Designing an antibody Fv against a Methylobacterium DUF2188 domain-containing protein

The target is a DUF2188 domain-containing protein from an unclassified Methylobacterium: MARERFTVNPNGDKGWTVKKGGAVIANTATQEDGIDRAVTAAKKVENGGGKAQVLIKNREGKVRDERTYGDDPNPPKG

The starting Fv, numbered sequentially along each chain, is: VH: EVQLQESGAELMKPGASVKISCKATGYTSTFNRLEWIKQRPGHSLEWIGEIVQVIGRAYYNEKVKGKVTFTADASSNTAYMQLSSLTSEDSAVYYCARKLGGTLYWGQGTTLTVSS VL: DIELTQSPATLSVTPGDSVSLSCRASQSIYESLHWYQQKSHESPRLLIKYADVLMSGIPSRFSGSGSGTDFTLSINSVETEDFGVYFCQQVSSPPLTFGGGTKLDIK

Predicted structure:
């Protein structure tokens, strides 16, 4: 299953941009709101049985946090 | 869990000033962001503005410039909204709401009545 | 400012009916729309965030849909506790404006 990738990106002085793959799905005034949007979308993918990843960038555009959703470790069989 | 307690109802005369408080209690600690919302009887909700404590900034709806001032006291986890030069149009319920993880937690509202 | 127009202003129904409430934005807000319920003398309660994500503890008869400028809150088989006023709020850009509300009344 392909893993959906969400990114929370700085958007100059105008705040933040949330992307699914490369497509913008939200603009937000704060990083916290951008994170919430991305995490909410990632959890929805997980609840539907999929896998997702959220990459959170700082103001310099560097990834500083990564969150993984839908990694269901193969549970031990017995 | 975050709880917000607002100050009690206020009866004020035109021309006066009032300061409404909003105290964060329960789970923790400093509120980082707090919204203020006005609701006149029978009307919709009106966003007044936001204070972002960590950066010391307040953002106001242009419609309330000069009427409203936000302040905060980090030591008591309390935010304040001051309304000046009160008129009957300021009669409303005023809510504070804390953003935490993108979720809004609402206070119970403070009813302000301005009458002569 | 982004204007939100809710329709209808009032909707009178009998418990058991299914209803849809509309919220239209003056410009695209992607899916950055929240729905609230407000009962008499209470603070608003968040039902749905980001157009279609149901908040924990909200009954599954509530659902949201839409993106861009046209949004819908649906209530499948209205129950008596659902009567009240419903507001949409855009969370795309400040000021974070609200719609005018739709009052859901018992018929």
């Amino acid at each position: 299953m392909a893993r959906e990738r969400f990114t929370v990106n700085p958007n100059g002085d105008k705040g933040w941009t949330v992307k699914k793959g490369g497509a913008v799905i939200a603009n937000t005034a704060t990083q916290e709101d951008g994170i919430d949007r991305a995490v909410t979308a990632a959890k929805k993918v997980e609840n539907g049985g999929g896998k997702a990843q959220v990459l959170i960038k700082n103001r310099e555009g560097k990834v500083r946090d990564e969150r993984t959703y839908g990694d269901d470790p193969n549970p031990p069989k017995g | 869990e975050v709880q917000l307690q607002e100050s009690g109802a206020e009866l004020m005369k035109p021309g006066a000033s009032v300061k409404i408080s909003c105290k964060a209690t329960g789970y923790t600690s400093t509120f980082n962001r707090l919204e203020w919302i006005k609701q006149r009887p029978g009307h919709s909700l009106e966003w007044i503005g936001e204070i972002v404590q960590v950066i010391g900034r307040a953002y106001y709806n242009e419609k309330v410039k000069g009427k409203v001032t936000f302040t905060a006291d980090a030591s008591s986890n309390t935010a304040y909204m001051q309304l000046s030069s009160l008129t009957s149009e300021d009669s409303a319920v005023y809510y504070c709401a804390r953003k935490l993880g993108g979720t809004l937690y609402w206070g119970q509202g403070t009813t302000l009545t301005v009458s002569s | 400012d982004i204007e939100l127009t809710q329709s209808p202003a009032t909707l009178s129904v009998t418990p058991g009916d299914s209803v849809s409430l509309s919220c239209r934005a003056s410009q695209s807000i992607y899916e950055s729309l929240h729905w609230y319920q407000q009962k008499s003398h209470e603070s608003p309660r968040l039902l749905i965030k980001y157009a279609d994500v149901l908040m924990s503890g909200i009954p599954s008869r509530f659902s949201g849909s839409g993106s861009g400028t046209d949004f819908t809150l649906s209530i499948n088989s209205v129950e008596t506790e659902d009567f009240g006023v419903y507001f949409c709020q855009q969370v795309s850009s400040p000021p974070l404006t609200f719609g005018g509300g739709t009052k859901l009344d018992i018929k």

All structures and binding effects described here are computed predictions, not measurements.

With light-chain S32V + P94Y, the first round, predicted binding comes out stronger than for the starting design. In CDR-L1, V32 packs against target A26, which serine only grazed, and in CDR-L3, Y94 takes over the proline's contact with target A29. Light-chain Y50 and S92 gain hydrogen bonds to the target backbone, while heavy-chain R33 loses its salt bridge to target D33. Better nonpolar packing may explain the gain, though neither change is tested alone. Both carry forward into the running best.

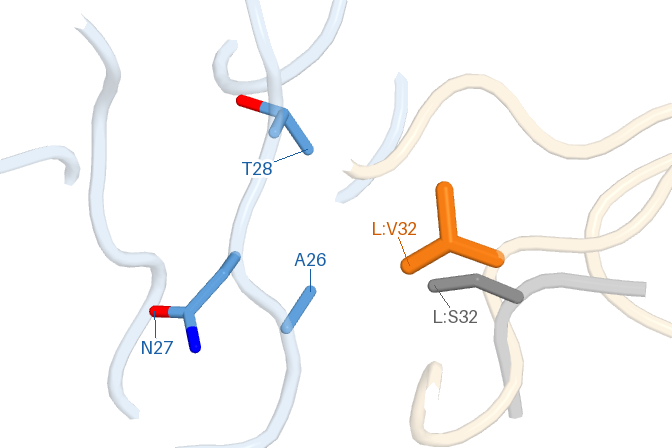
Light-chain S32V beside target A26, N27 and T28, with the old side chain gray, the new one orange and target residues blue. Throughout, dashed lines are the polar contacts of just the one model drawn; the text goes by what most predictions agree on, which may be fewer bonds.

Introducing light-chain K49D sharply lowers predicted affinity for the target. This framework lysine forms a salt bridge with target D36, and both packs against and hydrogen-bonds to target T40. The variant has no reliable docked position, probably because aspartate sets one negative charge against another.

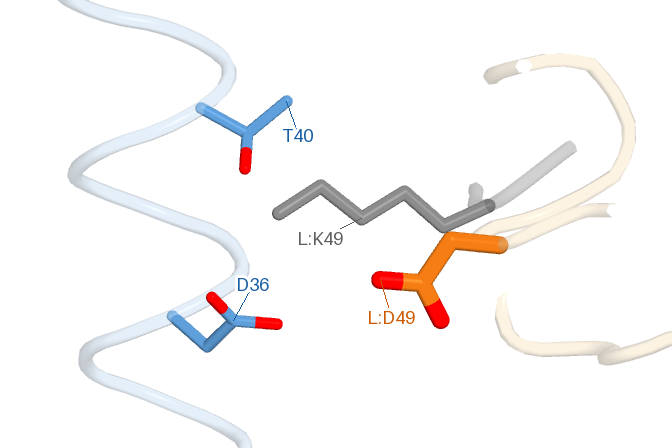
Light-chain K49D with target D36 and T40.

Per the model, binding after light-chain Y50Q + S92L moves downward from the running best. Y50, in CDR-L2, lies against target helix residues D36, R37 and T40 and makes hydrogen bonds along that helix, while S92, in CDR-L3, bonds to the backbone of target N27 and A29. The variant docks differently, with Q50 against target R64 and D65 and L92 by target R3, R5 and Q53. Removing both anchors likely costs the original binding mode.

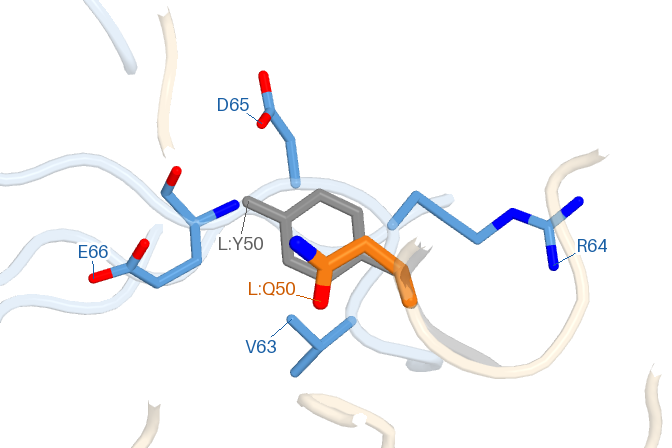
Light-chain Y50Q with target V63, R64, D65 and E66, the old binder overlaid on the new pose.

With light-chain D52N, predicted binding comes out far weaker than for the running best. The CDR-L2 aspartate forms a salt bridge with target K44, whereas asparagine finds no lasting contact. The two side chains are nearly the same size, so the charge appears to be what matters.

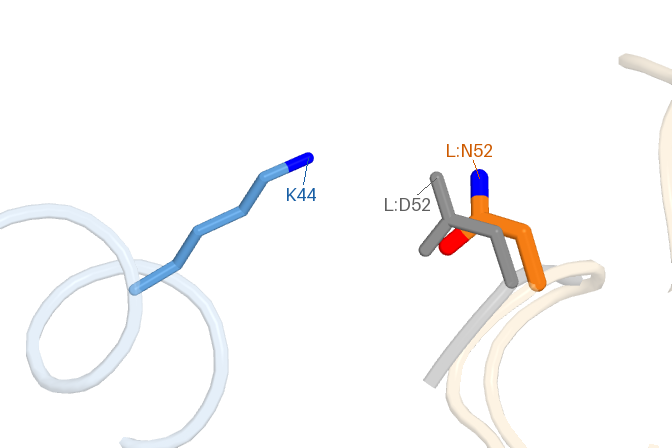
Light-chain D52N with target K44.

Introducing heavy-chain G102D + light-chain Y50R greatly lowers predicted affinity, and the model cannot place the variant with confidence. G102, in CDR-H3, hydrogen-bonds through its backbone to target D36, so aspartate there may meet a like charge. Arginine at light-chain 50 gives up the ring that rests on the helix and could repel target R37. Either change could be responsible.

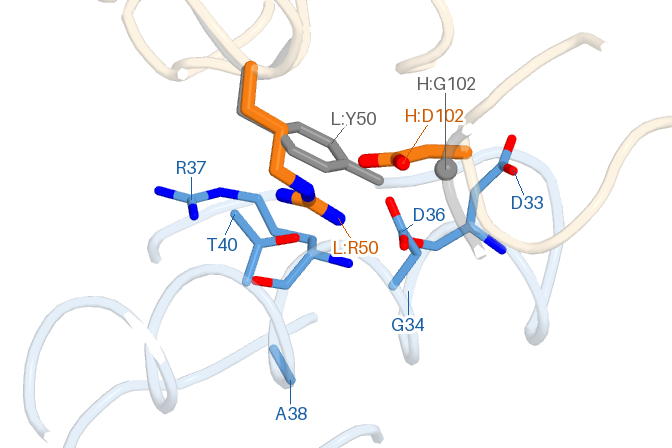
Light-chain Y50R and heavy-chain G102D near target D33, D36, R37 and T40, the variant overlaid on the earlier pose.

Per the model, binding after heavy-chain G102E + light-chain S92D falls far below the running best. E102 trades the backbone bond to target D36 for a salt bridge with target K43, and heavy-chain K99 now pairs with D36. Light-chain D92 keeps its backbone bond to target A29 but only packs against target N27, without the serine's hydrogen bond. The new salt bridges apparently do not make up for what is lost.

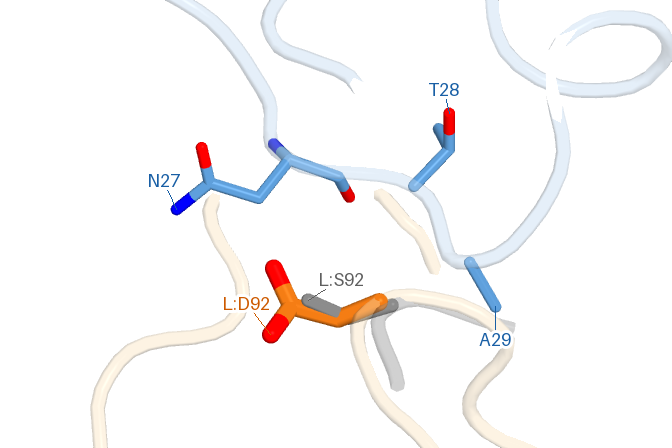
Light-chain S92D with target N27, T28 and A29.

With light-chain V32W + S93R, modelled binding comes out much weaker than for the running best. W32 reaches past target A26 to I25 and R37, while R93 holds no contact where serine brushed target A29. The binder shifts, and despite new bonds elsewhere, heavy-chain R33 loses target E32 and light-chain Y30 loses target V24 and A26. Tryptophan may be too bulky for a space that valine fits.

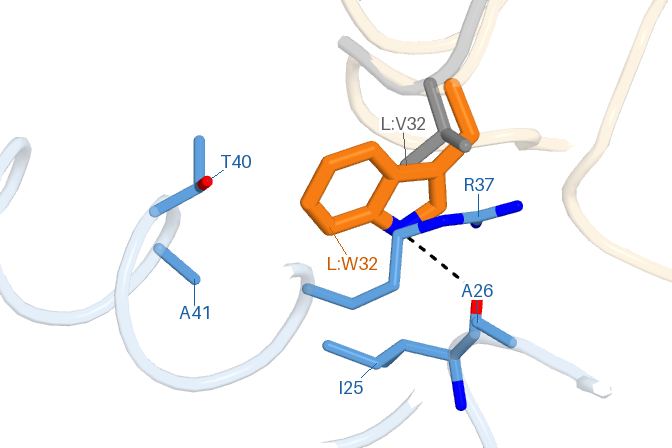
Light-chain V32W with target I25, A26, R37, T40 and A41, the old binder overlaid on the new pose.

Introducing heavy-chain R33Q + light-chain D52Y lowers predicted affinity steeply and leaves no dependable model of the complex. R33, in CDR-H1, packs on target T30 and pairs with target E32, and light-chain D52 pairs with target K44. Neutral replacements can form neither salt bridge, which probably accounts for the drop, though their shares cannot be separated.

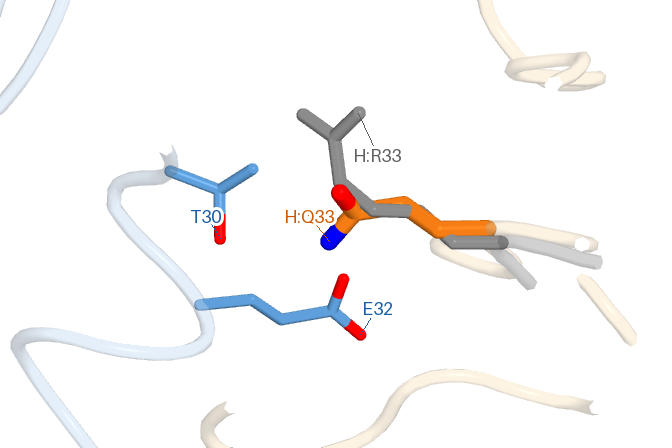
Heavy-chain R33Q with target T30 and E32, the variant overlaid on the earlier pose.

Per the model, binding after heavy-chain G102E + light-chain D52E moves neither up nor down. E52 preserves the salt bridge to target K44, and E102 again pairs with target K43 as heavy-chain K99 picks up target D36. Either acid thus seems workable at light-chain 52. The result also points to light-chain S92D as the likelier cause of the earlier loss with G102E. Neither change is kept.

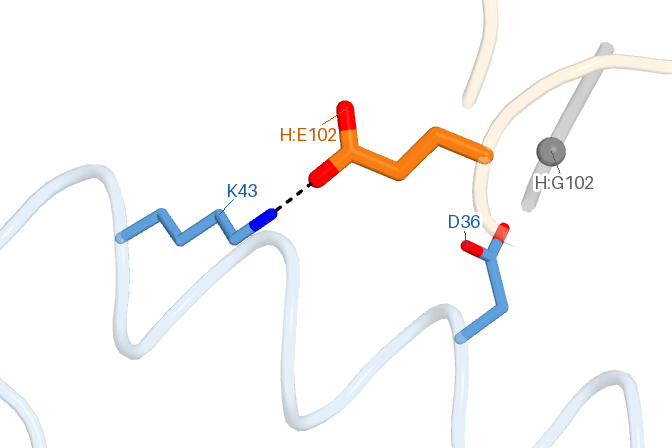
Heavy-chain G102E with target D36 and K43.

With light-chain V53S + S93W, predicted binding comes out weaker than for the running best. V53, in CDR-L2, packs on target T40, but the smaller serine only skims T40 and K44. W93 gains packing on target K14, N27 and A29, while heavy-chain R33 slips off target T30 and light-chain Y50 loses its bond to the backbone of target D33. A looser fit on the helix may outweigh the added surface.

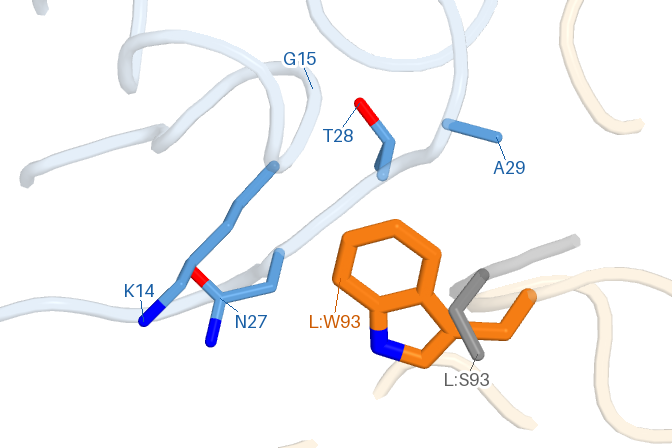
Light-chain S93W with target K14, G15, N27, T28 and A29.

Introducing light-chain K49R lowers predicted affinity for the target. Arginine keeps the salt bridge to target D36 and the hydrogen bond to target T40, but no longer packs on T40. Light-chain Y50 loses a bond to the target backbone, and heavy-chain R33 trades packing for polar contacts. Positive charge alone seems insufficient here, and lysine's slimmer tip may fit better.

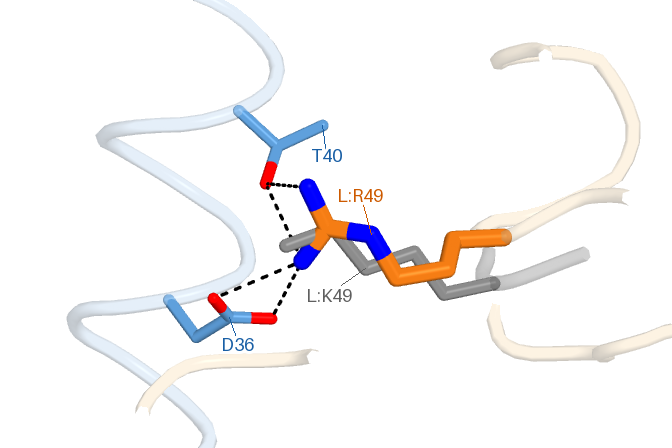
Light-chain K49R with target D36 and T40.

Per the model, binding after light-chain E31D moves upward, and this design becomes the running best. Both acids at this CDR-L1 position form a salt bridge with target R37, so the contacts do not explain the gain. One possibility is that the shorter aspartate gives up less flexibility in making the pair.

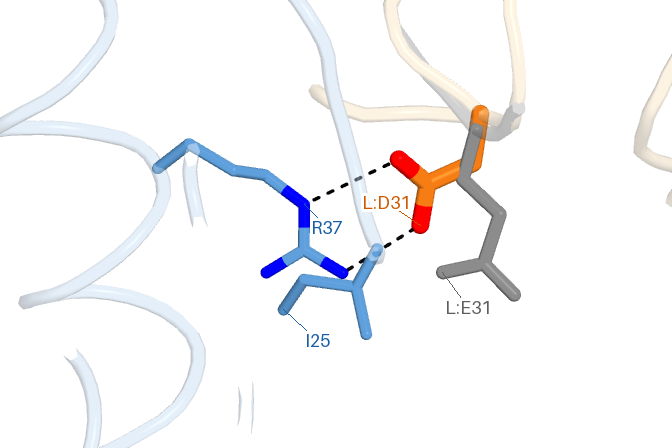
Light-chain E31D with target I25 and R37.

With light-chain Y30H + V91T, expected binding comes out weaker than for the running best. Y30, in CDR-L1, covers target strand residues V24, I25 and A26, and the smaller histidine misses V24. T91, in CDR-L3, keeps the backbone bond to target A29, while light-chain Y50 loses its bond to the backbone of target R37. Reduced cover of the nonpolar strand is a plausible cause, though V91T may contribute.

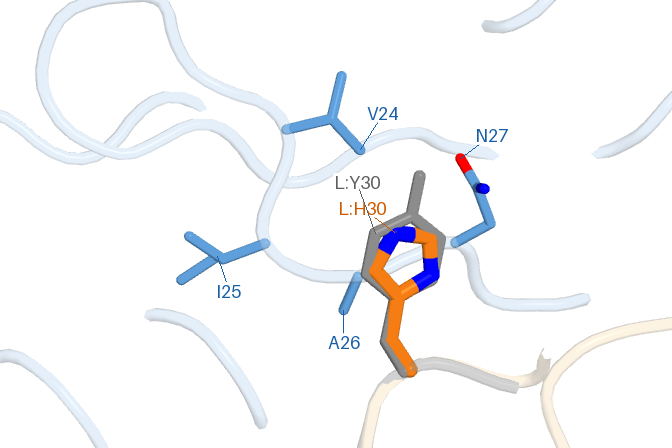
Light-chain Y30H with target V24, I25, A26 and N27.

Introducing heavy-chain V54K keeps predicted affinity about where it is. Neither residue at this CDR-H2 position makes lasting contact with the target, so the added charge appears to have no partner. The change is dropped.

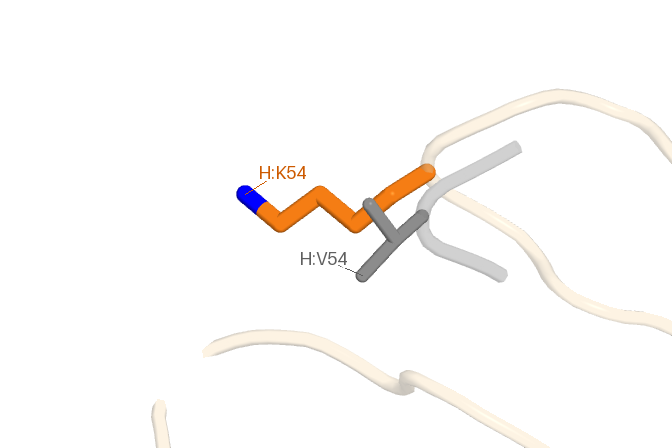
Heavy-chain V54K, with no target residue near enough to draw.

Per the model, binding after heavy-chain S29Y stays roughly level with the running best. This CDR-H1 position lies off the interface, and even tyrosine finds no stable hold on the target. Serine stays.

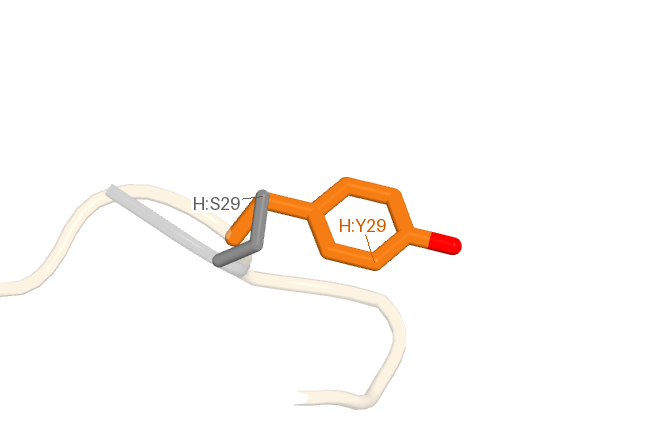
Heavy-chain S29Y, with no target residue close enough to show.

With heavy-chain L104V + light-chain V53T, predicted binding comes out stronger than for the running best, and both changes carry forward. T53 still packs on target T40 and now also packs against and hydrogen-bonds to target K44. Threonine keeps the branched shape that serine lacks while adding a hydroxyl, which may suit this polar stretch of helix. Heavy-chain K99 and light-chain Y94 gain packing on target D33 and T30, respectively. Heavy-chain 104, in CDR-H3, has no stable target contact before or after, but an indirect effect cannot be excluded.

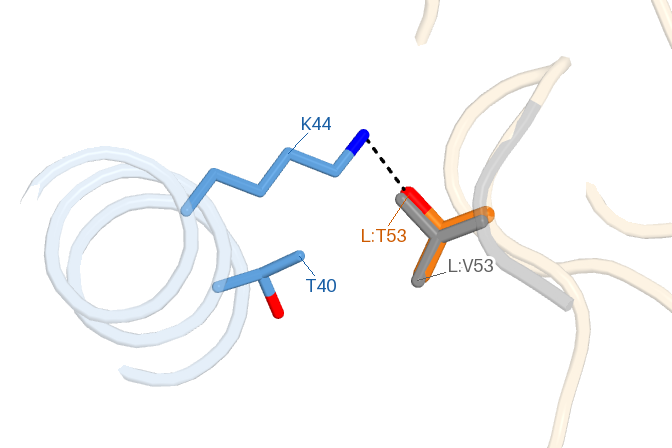
Light-chain V53T with target T40 and K44.

Introducing light-chain D31W markedly lowers predicted affinity. Tryptophan packs on target I25 but gives up the salt bridge to target R37, and light-chain V32 and Y94 lose their packing on target T28 and T30, respectively. Since both glutamate and aspartate pair with R37, this position seems to need an acid more than nonpolar bulk.

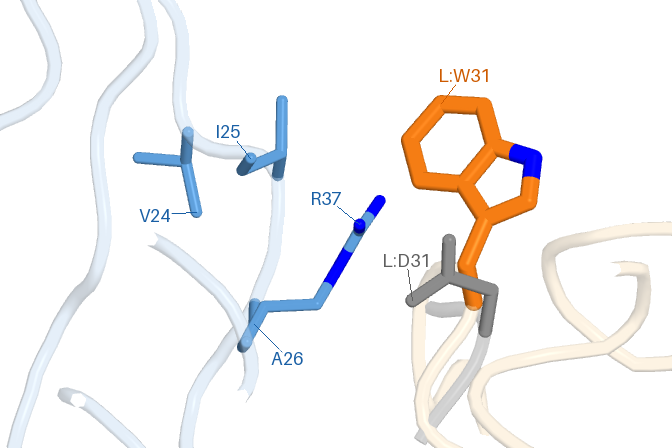
Light-chain D31W with target V24, I25, A26 and R37.

The best design overall carries heavy-chain L104V and light-chain E31D + S32V + V53T + P94Y. It has a confidently modelled interface and is predicted to bind far more strongly than the starting Fv: VH: EVQLQESGAELMKPGASVKISCKATGYTSTFNRLEWIKQRPGHSLEWIGEIVQVIGRAYYNEKVKGKVTFTADASSNTAYMQLSSLTSEDSAVYYCARKLGGTVYWGQGTTLTVSS VL: DIELTQSPATLSVTPGDSVSLSCRASQSIYDVLHWYQQKSHESPRLLIKYADTLMSGIPSRFSGSGSGTDFTLSINSVETEDFGVYFCQQVSSYPLTFGGGTKLDIK

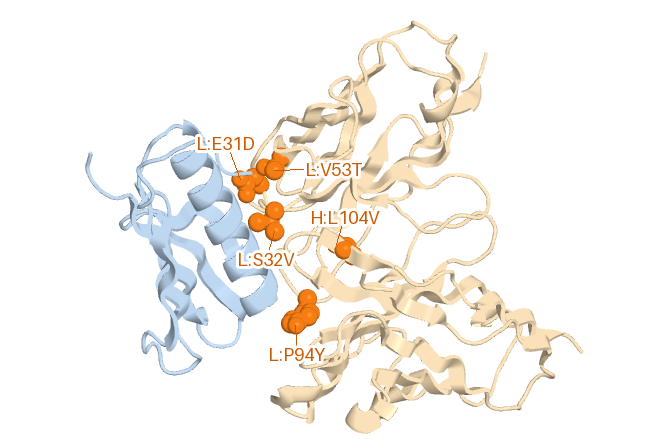
The whole final complex, with the target pale blue, the binder pale orange and side chains that differ from the start as orange spheres.

Against this target, the predictions favor a binder that matches the charges along the helix from E32 to K44, mostly through its light chain. Light-chain 49 does best with lysine facing target D36. Light-chain 31 wants an acid, preferably aspartate, for target R37, and light-chain 52 an acid for target K44. Light-chain Y50 supplies a ring and hydrogen bonds against the helix, with a small branched residue such as threonine at light-chain 53 by target T40 and K44. Heavy-chain R33 and K99 meet target E32 and D33, although neither is tested on its own.

Along the target's strand and loop from V24 to T30, the predictions favor well-fitted packing from light-chain Y30, V32 and Y94, plus hydrogen bonds to the target backbone from light-chain V91 and S92. They argue against neutralizing or reversing the paired charges, against tryptophan at light-chain 31, and probably against replacing light-chain Y50 or S92 or crowding light-chain 32. Large residues at light-chain 93 appear only in variants predicted to bind more weakly, and the changes tried at heavy-chain 29 and 54, away from the target, bring no computed benefit.